Our target was a DUF2712 domain-containing protein from Lactobacillaceae.

Its sequence: MNFKRVAMAVGLSGALLLSSVPVNASNDNHNYSFRIYGLKQNSQSAGRYRQTKNYKNNWKVKLVSSGEGVHTKSIFWLEKAGGKNISESVKKQQGKGASYRRVKSSFPGGRTVMLTAQNNNFNGSEFNVSGYWDEETGRIQ

The starting 78-residue minibinder: MTTVEFKGSVELKGETYFRYLATNADGEVFNAVVGRRNDEPDKYWIVNLRPFPDSDAEDADISEAEALAVIAEAVARL

The predicted pose of the binder on its target:
């Protein structure tokens, strides 16, 4: 069997978090802008520190702009270092209001997390997306 | 024991890409995408092999051995 890792799908790049010193969470809008790649490859934001110890403290995401087009969808979730998923995904429609979600109960917080995204469809399309997210909103649900 | 469910394919510029959902022995589901050049049908590579985020199982990195098993099974089904 001959194979190689061809995809430089960069679901795992973590920037050093400039705000590694914890601050009290508030319901804020932190911008993201990155390229969605085809073939179900992952893309990630820079990390943000999720201070809470409560897994029910919601993170949020909004898809404001998508090169795929108005009202199209992209999939979003949170990861921690090492590419580990710490939340379930949300299919986010461009233009719809922010979605609020828990993280998984085994990963409540006290760590840097990254917004992670994927093309909603299995195709070869690439496009830029942007919007805002918050790793920890203070809304408990 | 790994199980594999074929989810579709797409052809892009002389290459064919196959998507599978692979479930390992612990019940974790992985998104597996494998590529092939159409003029070299016996050569395959991993494009993406990552835990599917909607799994309730605690995530762990898939080992290289598990990745090779997914590819071997995918190739056997082509």
């Amino acid at each position: 069997m001959n194979f190689k890792r061809v995809a430089m799908a960069v679901g795992l790049s973590g920037a050093l978090l400039l705000s590694s010193v914890p601050v009290n969470a508030s319901n804020d809008n932190h911008n993201y802008s990155f390229r969605i790649y085809g073939l179900k490859q992952n893309s990630q934001s820079a990390g943000r520190y999720r201070q809470t110890k409560n897994y029910k403290n919601n993170w949020k995401v909004k898809l404001v702009s998508s090169g795929e087009g108005v009202h199209t969808k992209s999939i979003f979730w949170l990861e921690k270092a090492g590419g580990k998923n710490i939340s379930e995904s949300v299919k986010k429609q461009q233009g719809k209001g922010a979605s609020y979600r828990r993280v998984k109960s085994s990963f409540p917080g006290g760590r840097t997390v990254m917004l992670t995204a994927q093309n909603n469809n299995f195709n070869g399309s690439e496009f830029n997306v942007s919007g805002y997210w918050d790793e920890e909103t203070g809304r408990i649900q | 024991m790994t199980t594999v469910e074929f989810k579709g394919s797409v052809e892009l510029k002389g290459e064919t890409y196959f998507r599978y959902l692979a479930t390992n022995a612990d019940g974790e589901v992985f998104n597996a995408v494998v590529g092939r050049r159409n003029d070299e049908p016996d050569k395959y590579w991993i494009v993406n092999l990552r835990p599917f985020p909607d799994s309730d199982a605690e995530d762990a990195d898939i080992s290289e051995a598990e990745a090779l098993a997914v590819i071997a099974e995918a190739v056997a089904r082509l």

The site on the target combined strand residues W77, K84, N85 and Q118 with loops carrying L39, K40, S89, K104 and F122. Every structure and outcome here was computed, and none was tested at the bench.

Residues belong to the binder unless I call them the target's. At the start, the binder's sheet lay against target L39, K40 and F122, while the loop after strand 4 reached target W77, N85, S89 and K104. A script made each variant from the current lead, the best design up to that point.

## Variant 1

R19F/F30W was predicted to weaken binding. On strand 2, R19 had rested against target F122 and K40, despite sharing the lysine's positive charge, while F30 had no stable contact. The variant could not be placed reliably, leaving the cause unclear.

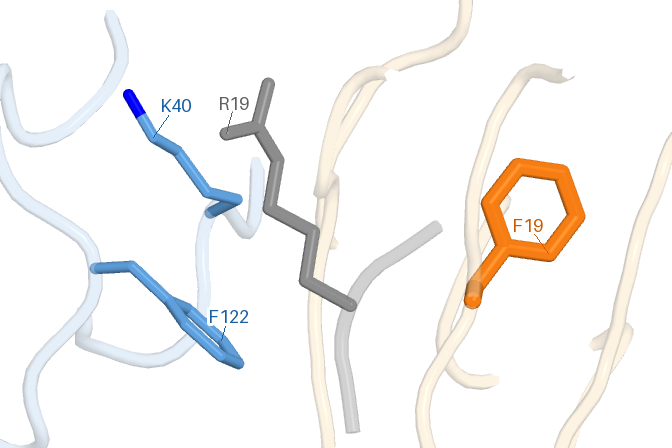
R19F overlaid on the earlier pose, with the old side chain gray, the new one orange, and target K40 and F122 blue. Here and below, any dashes link polar atoms that lie close in one sampled model; the description keeps to bonds found in a majority of the models.

## Variant 2

F52H/E64R was a better predicted binder and became the current lead. Loop residue F52 had only grazed target N85. In a shifted pose, H52, P53 and S55 all hydrogen-bonded to it through their backbones, as D56 did to target K84. This network plausibly outweighed losses that included D61's salt bridge to target K84. Helix position 64 stayed off the interface, though its contribution was not isolated.

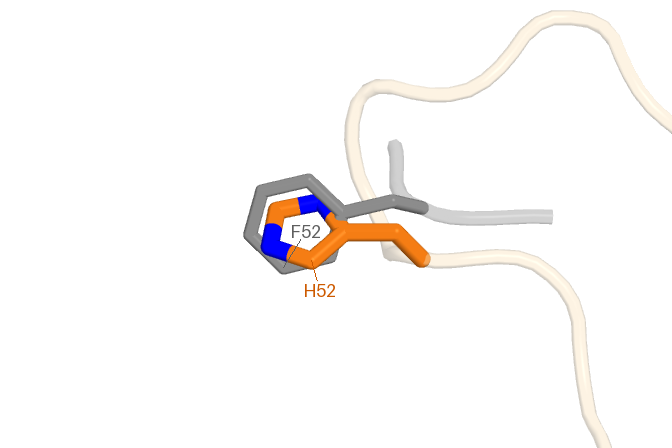
F52H, with no target residue near enough to draw.

## Variant 3

F18K/P53N was predicted to impair binding. Position 18 only brushed target F122 either way. N53 kept the proline's contact with target W77 but lost its backbone bond to target N85, and D54 and S55 lost bonds too. Proline's rigidity may have helped shape this loop.

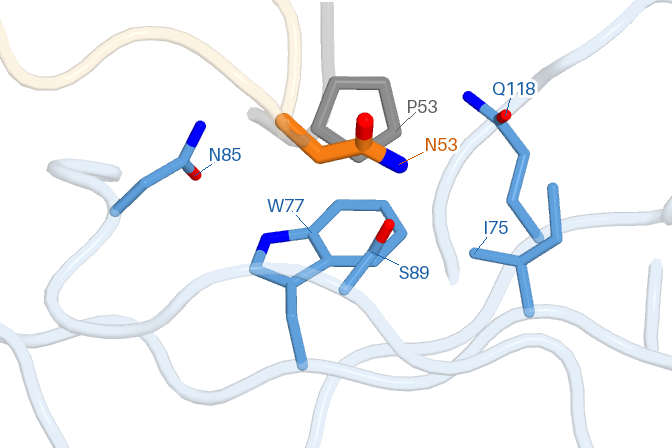
P53N beside target W77, N85 and S89.

## Variant 4

R50L/E58Q was predicted to improve binding, and both changes were carried forward. Position 50, on strand 4, remained peripheral, and Q58 lay against target K84 as the glutamate had. P53 gained contact with target I75, while V47 and N48 each lost an interaction. These exchanges offered no clear explanation.

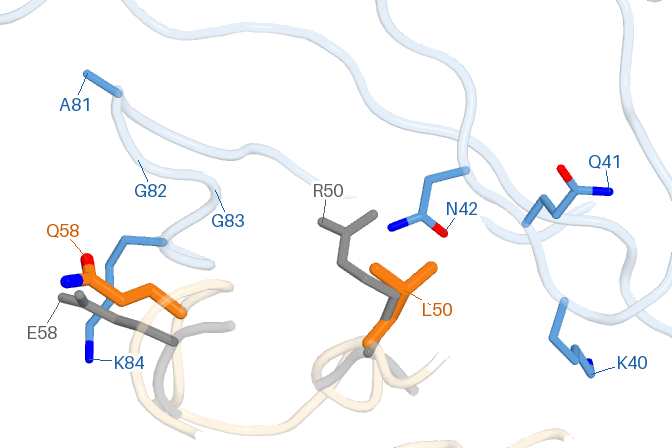
R50L/E58Q with target K40, Q41, N42 and K84.

## Variant 5

R19F/K43R was a far poorer predicted binder. It replaced the arginine beside target K40 and F122, along with a loop lysine that had no lasting contact. No dependable pose emerged to show why.

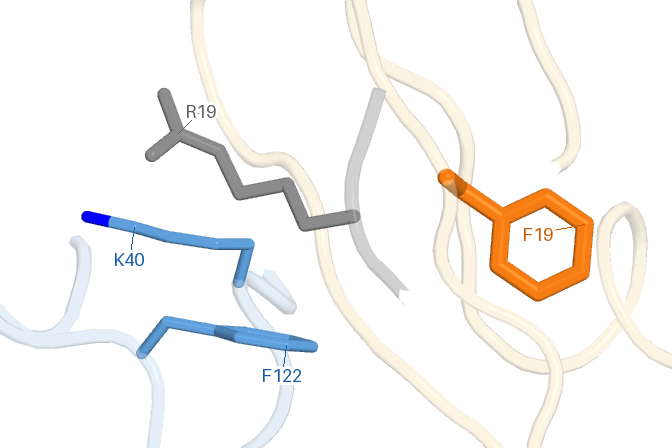
R19F superimposed on the earlier pose, near target K40 and F122.

## Variant 6

N31D/H52Y was predicted to weaken binding greatly. Position 31 on strand 3, previously marginal, now leaned on target K40 and hydrogen-bonded to target Q118. But Y52 lost the backbone bond to target N85, and P53 left target I75 and W77. The loop's losses probably outweighed the sheet's gains.

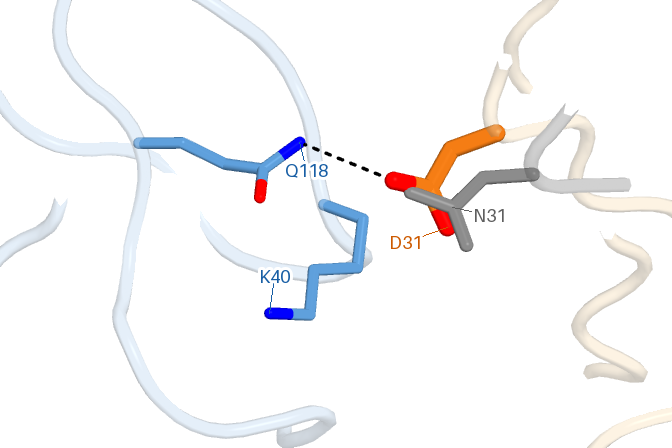
N31D with target K40 and Q118.

## Variant 7

R19F/L50K was predicted to strengthen binding and took over as the current lead. F19 kept the arginine's contacts with target K40 and F122, added target L39 and N123, and removed a pairing of like charges. K50 gave up the leucine's glancing contacts. As the pose moved, N31 bonded to target Q118 and N48 to the backbone of target K40. Since R19F had twice fared poorly in other combinations, its value seemed to depend on the surrounding sequence.

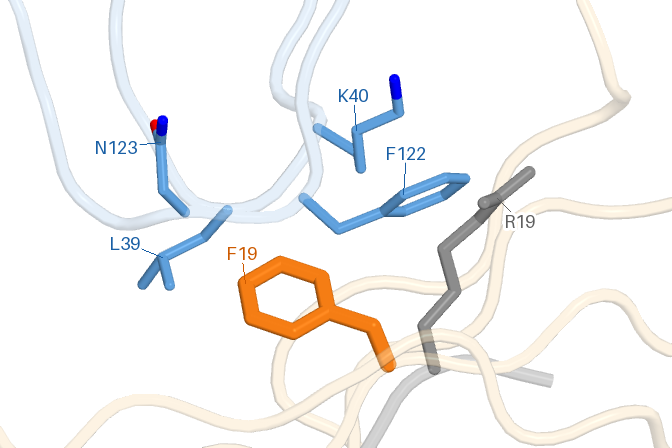
R19F among target L39, K40, F122 and N123.

## Variant 8

N48D/D59N gave a much poorer predicted binder. On strand 4, N48 had hydrogen-bonded to the backbone of target L39 and K40, whereas D48 held no contact. Aspartate lacks asparagine's side-chain hydrogen-bond donor, which could explain this. Loop position 59 also lost its faint contact with target G82 and G83.

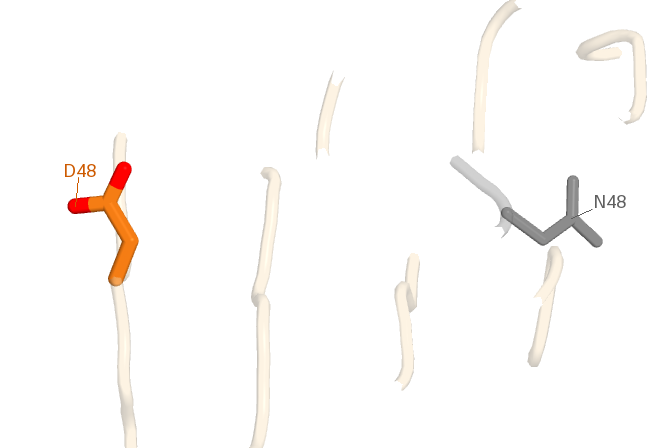
N48D, with the old binder overlaid on the new pose and no target residue in range.

## Variant 9

N48D/D54E was predicted to impair binding severely, and no reliable pose was found. Besides removing the N48 amide again, it lengthened loop residue D54, which had bonded to the backbone and side chain of target S89. Either change could have been responsible.

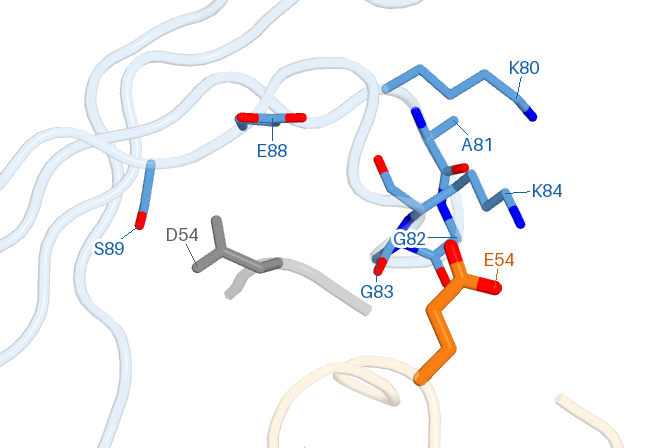
D54E placed on the earlier pose, near target K84, E88 and S89.

## Variant 10

With N31I/A57T, the design became a far poorer predicted binder. N31 had touched target K40 and bonded to target Q118, while A57 only skimmed target K84 and N85. Isoleucine's side chain cannot hydrogen-bond, a possible cause, although the new pose was too uncertain to tell.

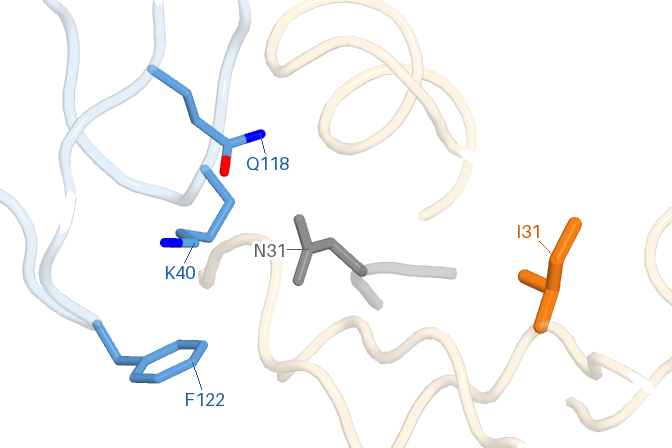
N31I on the earlier pose, with target K40, Q118 and F122.

## Variant 11

K7I/D56E was predicted to weaken binding sharply, leaving no credible pose. K7, on strand 1, had lain against target F122. D56 had made a backbone bond to target K84 and a salt bridge to target K104. Glutamate kept the charge, but its extra length may have fitted poorly.

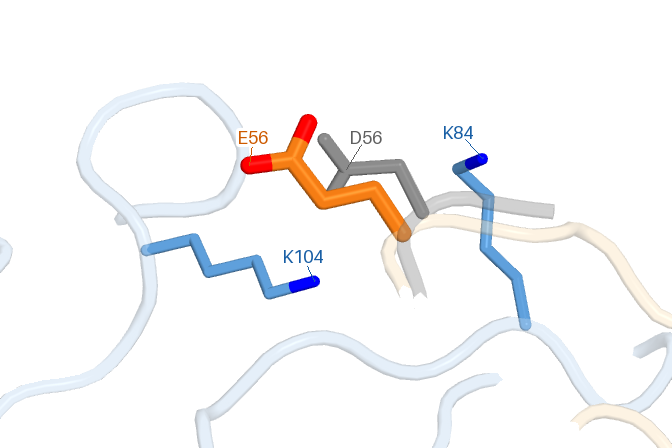
D56E with target K84 and K104.

## Variant 12

A57G/Q58L was a much poorer predicted binder. A57 had grazed target K84 and N85, and Q58 had rested on that lysine, but neither replacement held a contact. S55 and D56 also lost their backbone bonds to these target residues, perhaps because glycine loosened the loop.

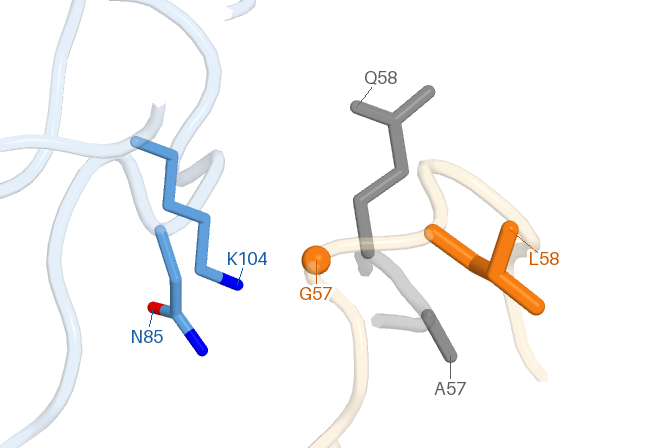
A57G/Q58L near target N85 and K104, with the old binder overlaid on the new pose.

## Variant 13

D54T/D59S was predicted to impair binding greatly, and the binder could not be positioned with confidence. D54 had bonded to target S89, while D59 was peripheral. Disturbing those bonds, or removing negative charge near a lysine-rich surface, may have been costly.

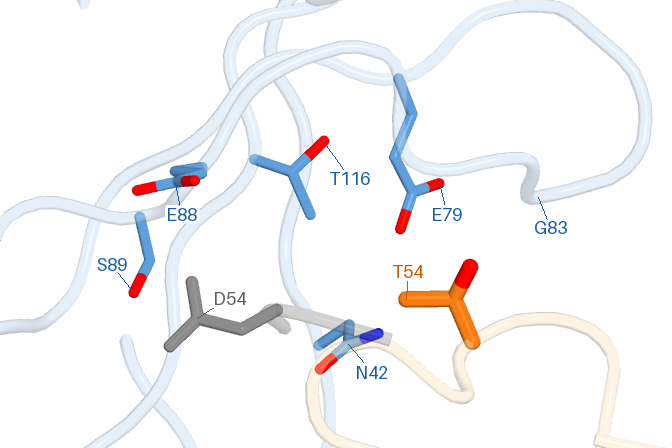
D54T set on the earlier pose, near target E88 and S89.

## Variant 14

E15K/N31L produced a far poorer predicted binder with no trustworthy pose. E15, on strand 2, had made no persistent contact. Leucine at 31, like isoleucine, could not supply a side-chain bond to target Q118, though the charge reversal at 15 may also have mattered.

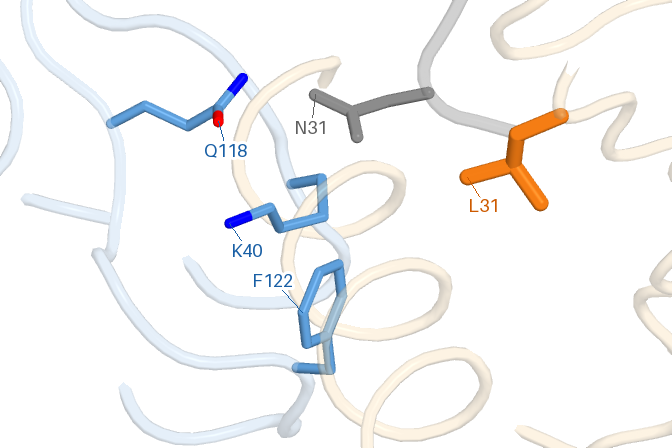
N31L overlaid on the earlier pose, with target K40, Q118 and F122.

## Variant 15

F19Y/Q58E was predicted to improve binding and became the current lead. Y19 stayed against target K40 and F122 but let go of target L39 and N123, and the restored E58 only brushed target K84. In the shifted pose, V10 and V33 regained target F122, and L12 regained target G124. A better-seated sheet may explain the gain, which belonged to the pair of changes.

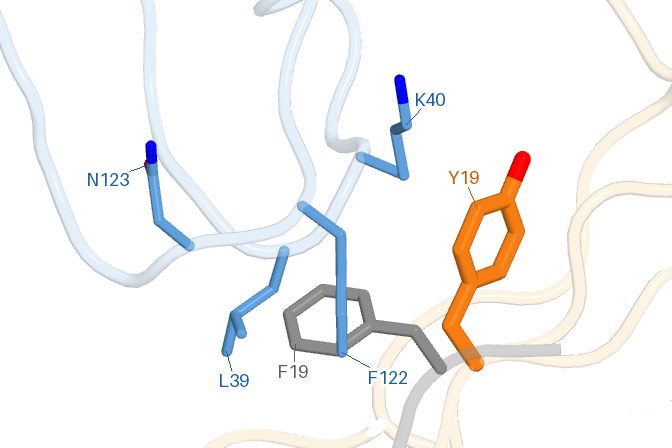
F19Y with target L39, K40, F122 and N123.

## Variant 16

G8W/V10K was predicted to weaken binding drastically, with no reliable pose. On strand 1, G8 had sat at the edge of target F122 and V10 directly against it. Added bulk and charge probably suited this nonpolar patch poorly.

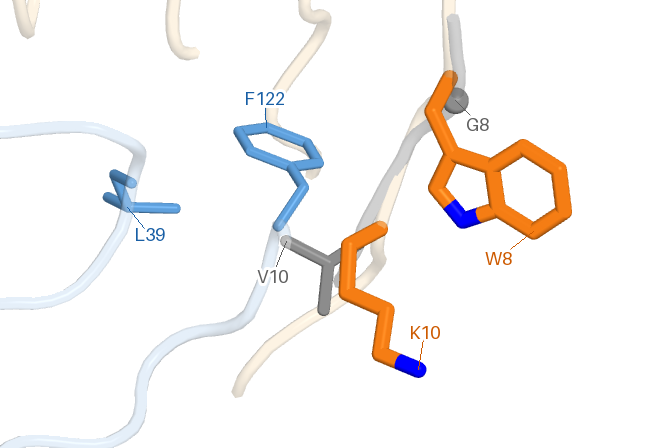
G8W/V10K beside target L39 and F122.

## Variant 17

G8P/D56E was a far poorer predicted binder. P8 grazed target F122 as glycine had, but E56 lost the aspartate's links to target K84 and K104, and N31 lost its bond to target Q118. This again suggested that length mattered at 56, although proline could also have distorted strand 1.

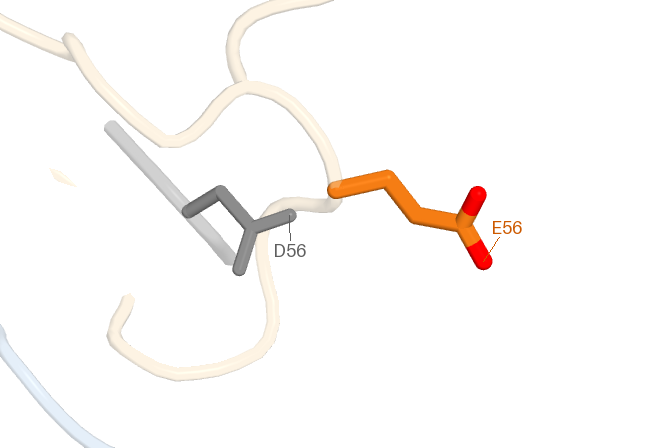
D56E, with the old binder superimposed on the new pose and no target residue nearby.

## Variant 18

P51N/H52M was predicted to impair binding heavily. Position 51, ending strand 4, traded a light touch on target N85 for packing against target G83. Positions 52 and 53 lost their backbone bonds to target N85, and D54 its bond to the backbone of target S89, suggesting a displaced loop.

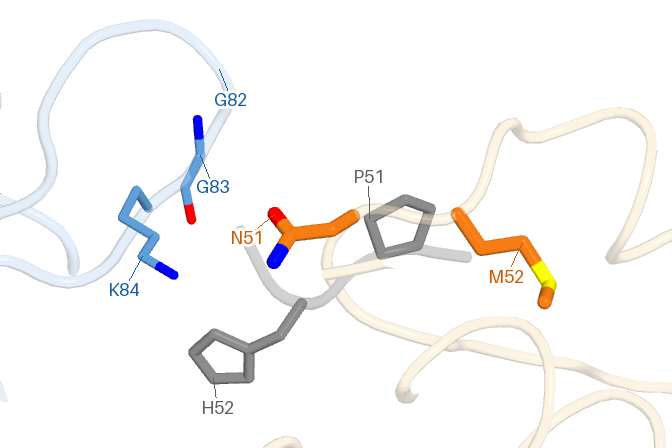
P51N/H52M near target G82, G83 and K84, with the old binder laid over the new pose.

## The design and its lessons

The best design was variant 15, a far better predicted binder than the start, with a confidently modelled interface. Its net changes were R19Y/R50K/F52H/E64R.

Its sequence: MTTVEFKGSVELKGETYFYYLATNADGEVFNAVVGRRNDEPDKYWIVNLKPHPDSDAEDADISRAEALAVIAEAVARL

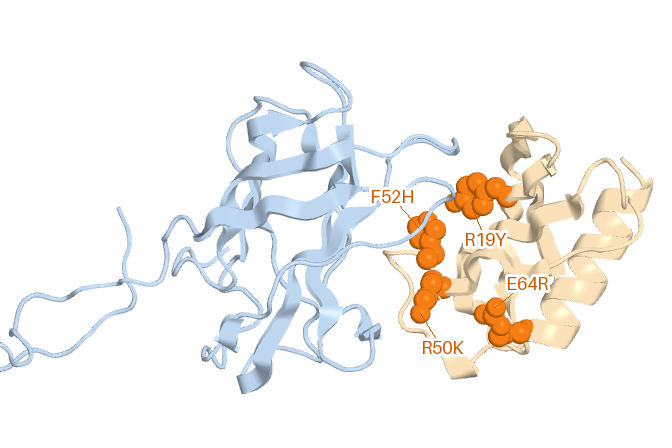
The whole final complex, with the target pale blue, the binder pale orange, and side chains that differ from the start as orange spheres.

So what did this target want? Changes always came in pairs, so preferences at single positions remain inferences.

On the sheet, the predictions favored nonpolar or aromatic side chains at 10, 12, 17 and 33, covering target L39, F122 and G124. An aromatic at 19 suited target K40 and F122, though only in some combinations. Asparagines at 31 and 48 supplied hydrogen bonds to target Q118 and the backbone of target K40.

In the loop, they favored H52, P53 and S55 presenting their backbones to target N85, with the proline against target W77. They also favored short acidic side chains: D54 for target S89, and D56 for target K104.

The predictions argued against bulk or charge around 8 and 10, aliphatic residues at 31, aspartate at 48, and glutamate at 54 or 56. Above all, they favored preserving the shape that let the loop's backbone bond to target K84 and N85.